# Editing a minibinder against a putative pre-16S rRNA nuclease

The target is the putative pre-16S rRNA nuclease of Haemophilus influenzae.

Target sequence: MGITALAFDFGTKSIGCAIGQSITGTAQALPAFKAQDGIPNWEAIEKCLKEWKPDVVIVGLPLNMDGTEQNLTLLARKFANRLQGRFGVNVHLQDERLTTTQARSEIFERGGFKALKKGKVDGISACLILESWFECTEY

Starting binder: SRAARDALAAAFTRELVALARRLDPELHAQLVAIKNSGQSPMQKLGHAFIVFARFLRDNYGDDDDDDDNQ

Folding the sequences together gives this model.
Amino acid sequence: MGITALAFDFGTKSIGCAIGQSITGTAQALPAFKAQDGIPNWEAIEKCLKEWKPDVVIVGLPLNMDGTEQNLTLLARKFANRLQGRFGVNVHLQDERLTTTQARSEIFERGGFKALKKGKVDGISACLILESWFECTEY
Amino acid sequence: SRAARDALAAAFTRELVALARRLDPELHAQLVAIKNSGQSPMQKLGHAFIVFARFLRDNYGDDDDDDDNQ
């Protein structure tokens, strides 16, 4: 029983994106969405949702280490609420503190540190969020 | 081995902290808090990488106005 999931790594100027399948446990980076003060082009988001038709949508939740909220946390929750309100999608929040490194193979094996320096990270964080969600949901 | 994997993860986390120190004080503070947490080395790296990558995308992505020449 497999599901298709789409994940967002929320940022105020850019929103990272990844698509994945629960059966394979793999995530693939998609192009990031430009944002202004955390507000993307909602038409572009809608087009993405219509193309991929995910069963669930995951939004990373950027809590402080002590579990309290920061401003980015509040904006990420607002983004998630907007996704549900505008498109009726089934949204889950993934606590980023619980991120595992099982998805980190791209980081270690493909020169991930070097990719960070070149800014080739547009979808990597969203992939980590999504793969962590798969791991938390599938034992 | 588990010990080797953990050591590699801790080393990468330290490198991210060092890079963050040169980039932004708030990013650096976030990564230090992660490094000093009680989580496993693998969890620390995964979390730190997300925070760092988001920062880079928001501030130095292809569509960032860094190269706008204003």

All structures and outcomes here are computed rather than measured, with each effect inferred by comparing predicted interfaces.

## R54L

Problem: Can leucine replace arginine in the binder's third helix?

Solution: R54L ranks far lower than the starting binder, which remains the parent sequence. R54 forms salt bridges with target D9 and E96, hydrogen-bonds to the F10 backbone and rests against L72. The mutant has no reliable pose, plausibly because leucine cannot pair with those acids.

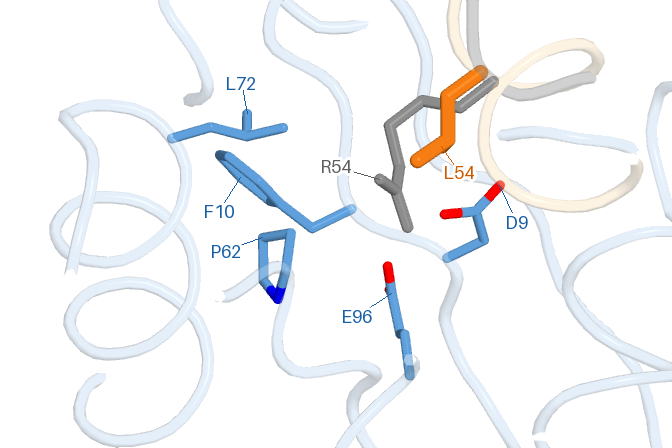
R54L overlaid on the parent pose near target D9 and E96, with the old side chain gray, the new one orange and target residues blue. Throughout, dashed lines are the polar contacts of just the one model drawn; a bond that most other predictions lack is treated as absent in the text.

## R54V

Problem: What does valine do at this position?

Solution: R54V also underperforms badly in silico and cannot be placed confidently. Short and uncharged, valine can reproduce neither salt bridge.

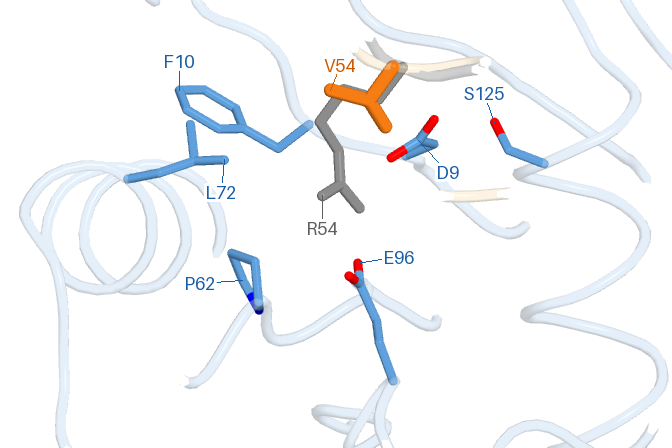
R54V overlaid on the parent pose near target D9, L72 and E96.

## L8R, F12R and F49L

Problem: What follows from two arginines in helix 1 and a leucine in helix 3?

Solution: This mutant is predicted to boost binding greatly and becomes the parent sequence. Binder positions 8 and 12 largely release target F108, while L49 settles against F108 and L116, replacing F49's contacts with I107, L116, I124 and L128. These contacts do not clearly explain the gain, and no single edit can take credit.

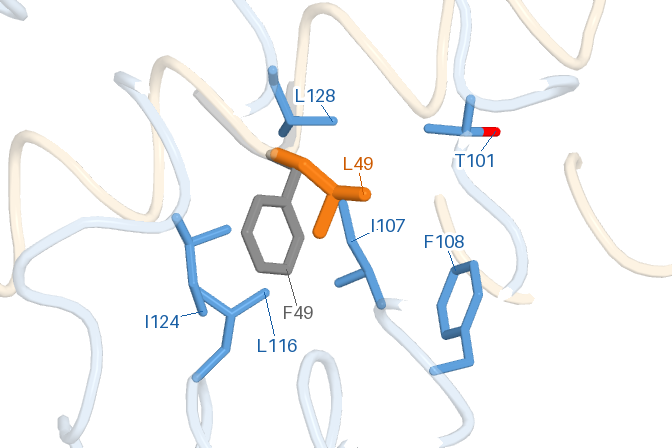
F49L among target I107, F108, L116, I124 and L128.

## E15L

Problem: How does leucine compare with glutamate in helix 1?

Solution: E15L ranks lower. Both side chains touch target F113, but only glutamate forms a salt bridge with K117, whose loss probably explains the drop.

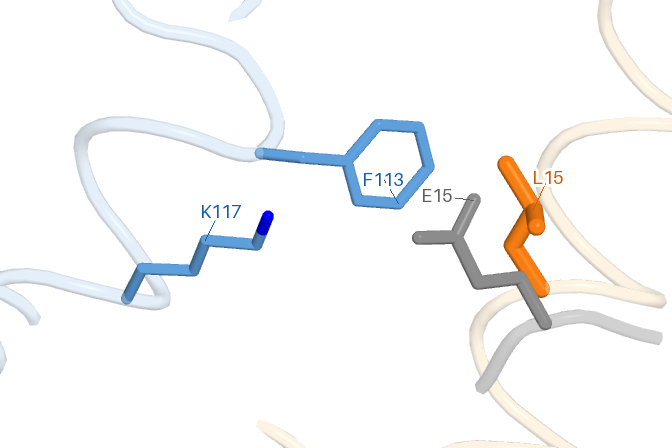
E15L beside target F113 and K117.

## Q43Y and I50H

Problem: What do two new rings do in helix 3?

Solution: The pair is predicted to diminish binding sharply, leaving no dependable pose. Binder Q43 only grazes the target, whereas I50 nestles among target E96, T99, S125, L128 and I129. Polar histidine may suit that partly greasy site poorly, though the edits are not separated.

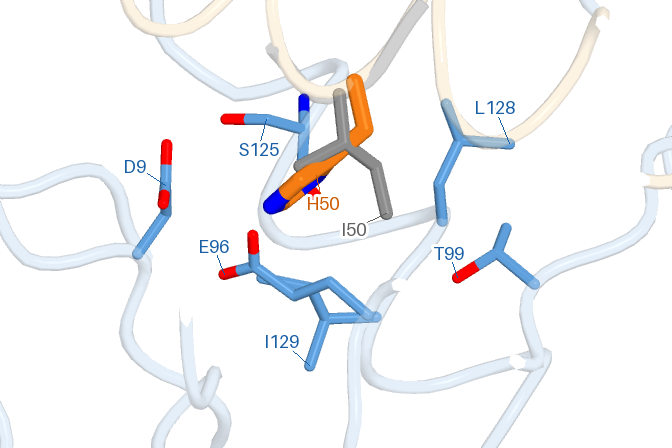
I50H overlaid on the parent pose near target S125, L128 and I129.

## R54M, L56F and D58T

Problem: How do three edits late in helix 3 fare?

Solution: The mutant ranks far lower, and its placement is uncertain. Methionine removes R54's charge, which may be explanation enough. However, L56's packing against target L116 and V121 and D58's hydrogen bonds to the target's T12–S14 backbone could also suffer.

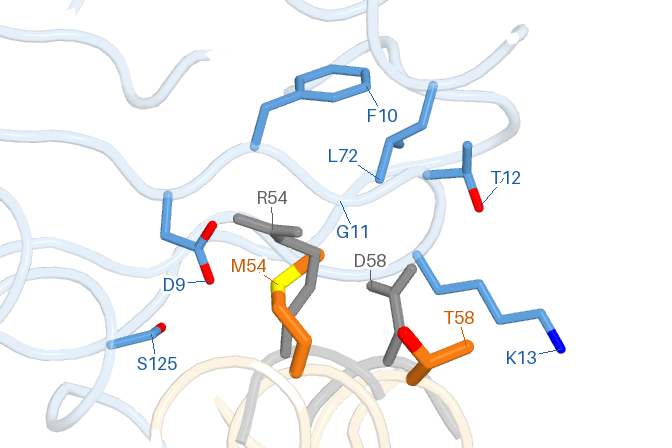
R54M and D58T overlaid on the parent pose near target D9, T12 and K13.

## R57N

Problem: Can asparagine stand in for another arginine of helix 3?

Solution: R57N underperforms severely in silico, with no trustworthy pose. R57 forms a salt bridge with target D9 and hydrogen-bonds to the D9 and S14 backbones and the S14 and S125 side chains. Neutral asparagine is probably too short to span this network.

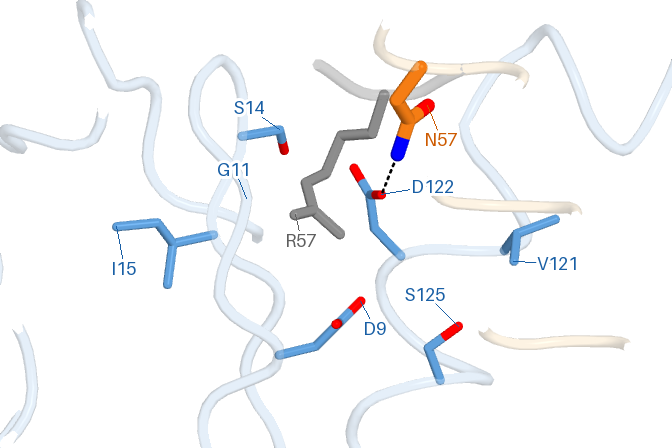
R57N near target D9, S14, D122 and S125.

## A33E, L56I and R57L

Problem: What about a glutamate in helix 2 with two aliphatic replacements in helix 3?

Solution: Together they rank far lower. E33 leans on target M65, and I56 keeps V121 while trading L116 for G119. L57 touches target S14, A32 and V121 but makes none of arginine's polar bonds, the likeliest cause given R57N.

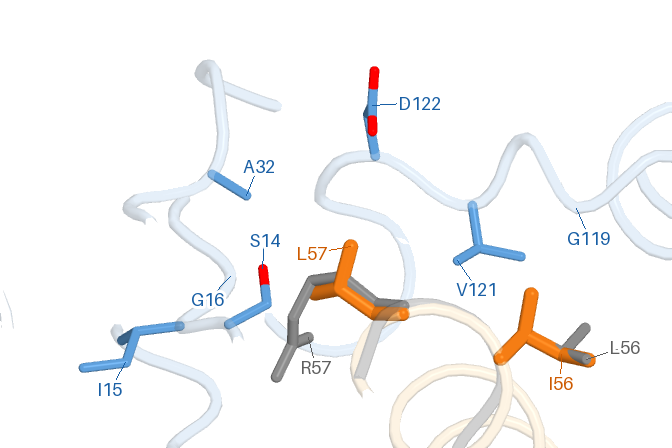
R57L and L56I near target S14, A32, G119 and V121.

## R5K, Q39M and R54M

Problem: What happens when helix 1, a loop and helix 3 change together?

Solution: The combination is predicted to diminish binding greatly and yields no convincing pose. In the parent sequence, R5 skims target Q102 and Q39 hydrogen-bonds to the target's R97 backbone. Losing R54's salt bridges is again the leading suspect.

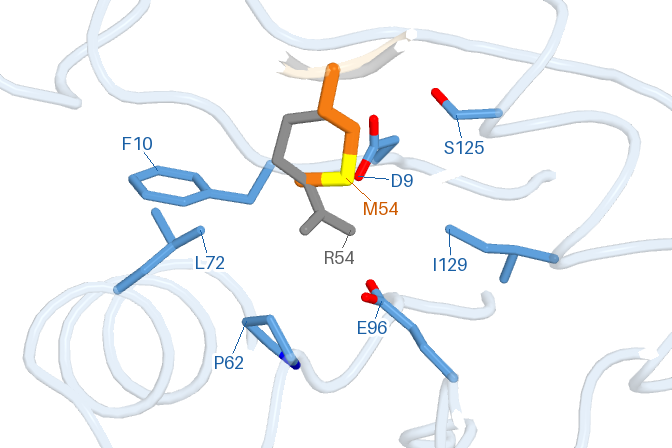
R54M overlaid on the parent pose near target D9, L72 and E96.

## L45F

Problem: Does an aromatic ring at position 45 of helix 3 matter?

Solution: L45F ranks about level, so the parent sequence keeps leucine. The ring exchanges target F108 for S105 and F113, and binder L19 also reaches F113, apparently an even trade.

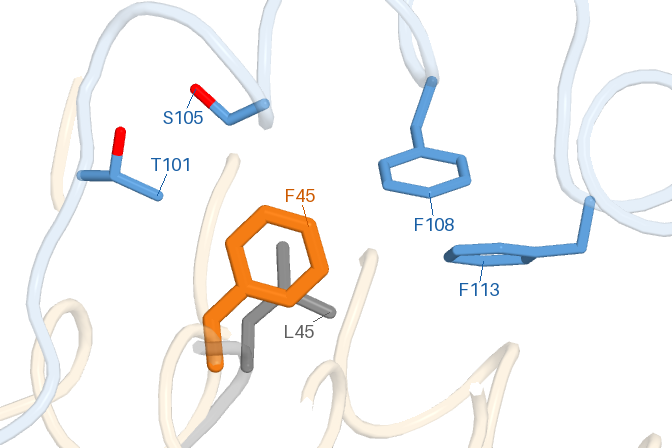
L45F near target S105, F108 and F113.

## G46Y

Problem: What happens when a glycine in helix 3 becomes tyrosine?

Solution: G46Y outperforms the parent sequence in silico and is carried forward. Glycine scarcely reaches the target, while tyrosine lies against the target's T100–A103 loop, F108 and L128. Binder Q43 also gains a backbone hydrogen bond to target T99. Filling this space seems to outweigh losses elsewhere, including R54's bond to target F10.

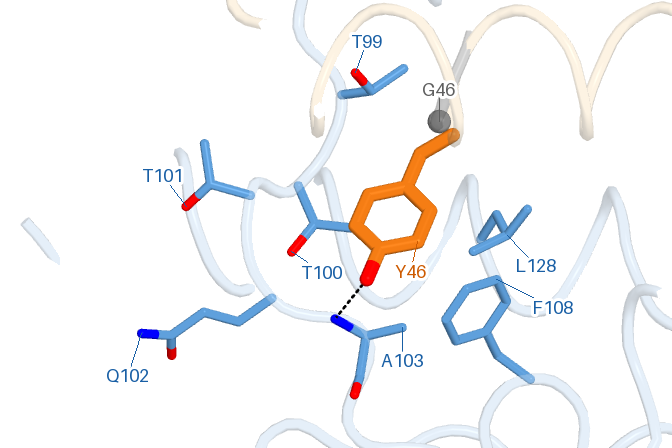
G46Y beside target T100–A103, F108 and L128.

## D63G

Problem: What does glycine do in the binder's acidic tail?

Solution: D63G leaves the ranking essentially unchanged and is not kept. D63 has no lasting target contact and G63 merely brushes target K34, so little appears to be at stake.

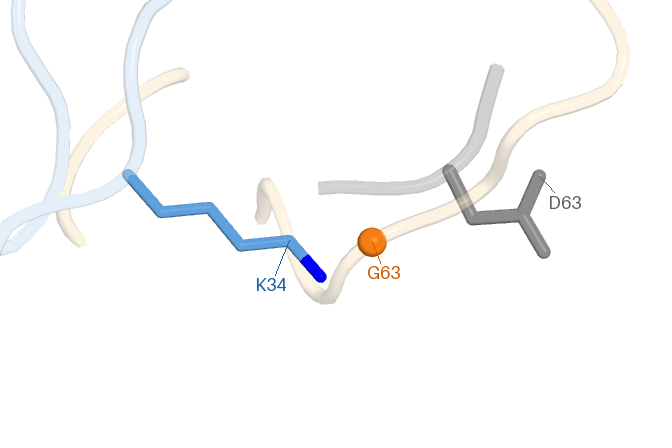
D63G near target K34.

## R12F, Q39R and Y46A

Problem: How does restoring F12 combine with a loop arginine and an alanine in helix 3?

Solution: The mutant underperforms in silico. F12 adds contacts with target I107 and G112. R39 keeps the backbone bond to target R97 but brings like charges together, and A46 swaps tyrosine's broad footprint for target T99 alone. Either could hurt, as could losing the salt bridge from binder E15 to target K117.

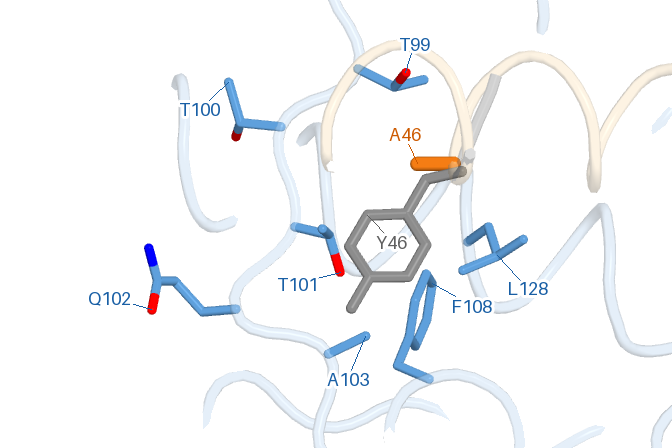
Y46A beside target T99–A103, F108 and L128.

## L16T, L49R and D64S

Problem: What if two helical leucines turn polar and the tail gains a serine?

Solution: These edits are predicted to diminish binding. T16 loses target F113, and R49 only skirts target F108 and L116, suggesting that this surface prefers nonpolar partners. Binder R12 and E15 also lose contacts, while position 64 stays unengaged.

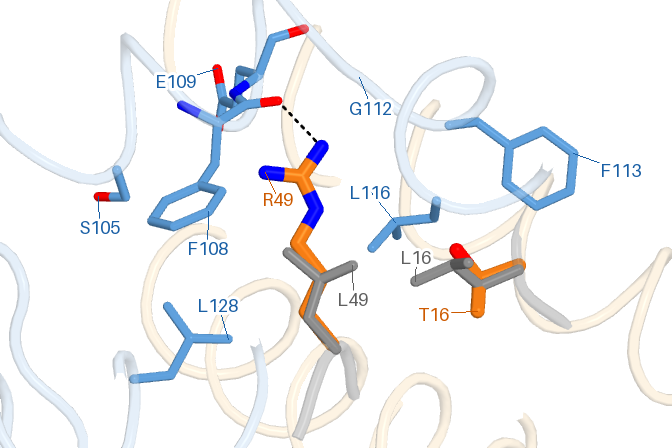
L49R and L16T near target F108, F113 and L116.

## L45F and D58N

Problem: How does L45F fare alongside an acid-to-amide edit in the same helix?

Solution: This mutant ranks higher and becomes the parent sequence. F45 meets target F108, which L45 no longer steadily touched. N58 preserves the bonds to the target's T12–S14 backbone without aspartate's charge, though a side-chain bond to T12 goes. Either edit could be responsible, since the earlier L45F mutant lacked Y46.

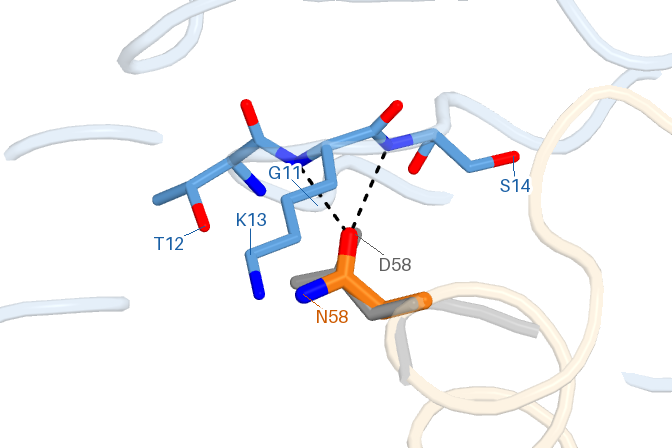
D58N beside target G11, T12, K13 and S14.

## L49F and G61D

Problem: What comes of restoring F49 in helix 3 and adding an aspartate to the tail?

Solution: The pair underperforms heavily in silico. F49 touches the same target residues as L49, while position 61 shifts from grazing target D122 to grazing K13. Binder M42 and Y46 both lose target T101, but the contacts offer no clear cause for so large a drop.

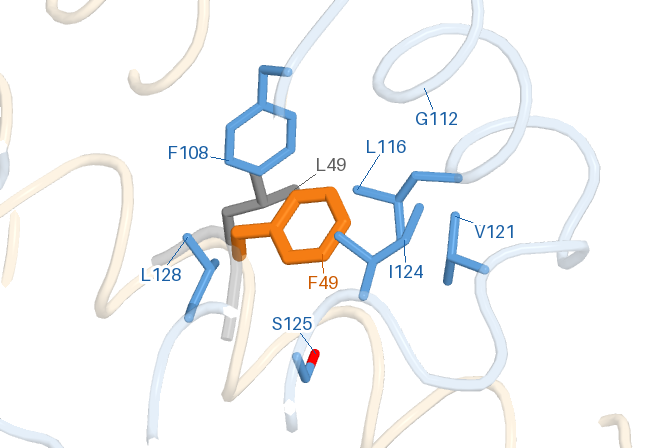
L49F among target F108, L116, I124 and L128.

## Q43L and D63Q

Problem: What is the effect of leucine early in helix 3 and glutamine in the tail?

Solution: The mutant ranks lower. L43 sits against target T99 and T100, but position 43 loses its T101 contact and its backbone hydrogen bond to T99. Binder Q63 stays clear of the target, making Q43L the likelier cause.

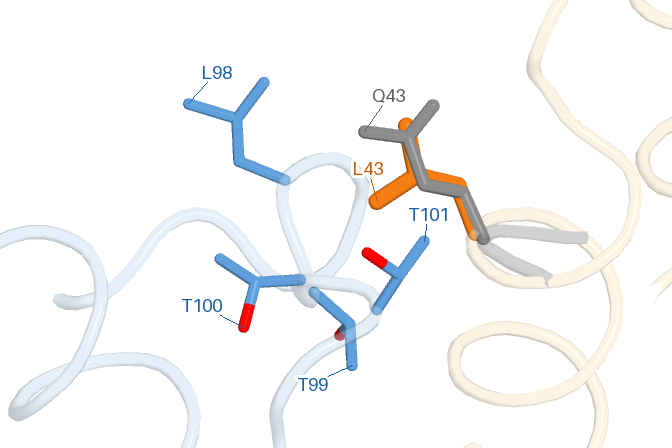
Q43L beside target L98, T99, T100 and T101.

## N58D and G61D

Problem: How do aspartates late in helix 3 and in the tail fare together?

Solution: They are predicted to diminish binding steeply. D58 keeps its bonds to the target backbone and D61 finds no stable partner, while binder M42 and Y46 again lose target T101. Both G61D mutants share this shift, so extra charge near target D122 or lost glycine flexibility may matter, though G61D is never isolated.

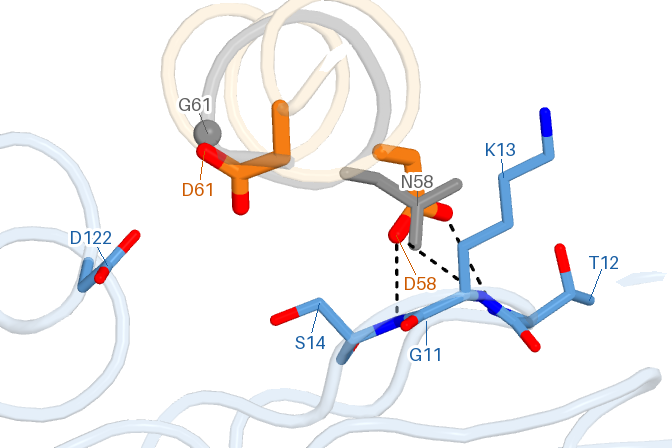
N58D and G61D with target G11–S14 and D122.

## L49M, A53G and N58S

Problem: What do methionine, glycine and serine do along helix 3?

Solution: The mutant ranks far lower. All three positions disengage: 49 from the hydrophobic patch around target L116, 53 from target I124, and 58 from the target's G11–S14 loop. Glycine may also loosen the helix, but the individual effects are unresolved.

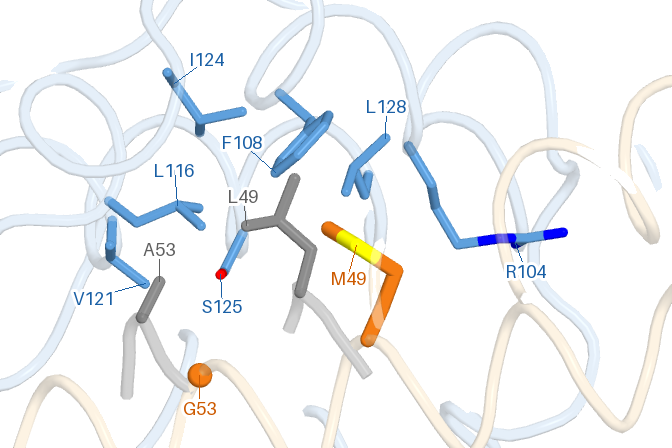
L49M and A53G near target F108, L116, I124 and L128.

## What this target wants from a binder

The best design carries L8R, F12R, L45F, G46Y, F49L and D58N. It ranks far higher than the start and has a confidently predicted interface.

Final binder: SRAARDARAAARTRELVALARRLDPELHAQLVAIKNSGQSPMQKFYHALIVFARFLRNNYGDDDDDDDNQ

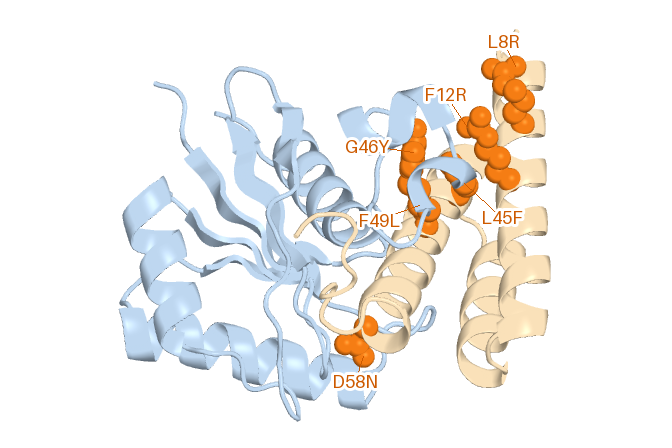
The final complex, with the target pale blue, the binder pale orange and side chains that differ from the start as orange spheres.

The predictions favor an interface carried by binder helix 3. Its polar anchors are arginines: R54 pairs with target D9 and E96, and R57 bonds to D9, S14 and S125. Binder position 58 appears to need hydrogen bonds to the target's T12–S14 backbone, which asparagine and aspartate both supply.

Around these anchors, the predictions favor Y46 along the target's T100–A103 loop, Q43 beside it, and nonpolar F45, L49, I50 and A53 against target F108, L116, I124 and L128. In helix 1, E15 and L16 cover target F113.

The clearest thing to avoid is replacing R54 or R57, as every such mutant ranks far lower. E15L is also disfavored. With less certainty, because they come in combinations, the predictions argue against shrinking Y46, against Q43L and G61D, and against polar side chains at binder positions 16, 49 and 50.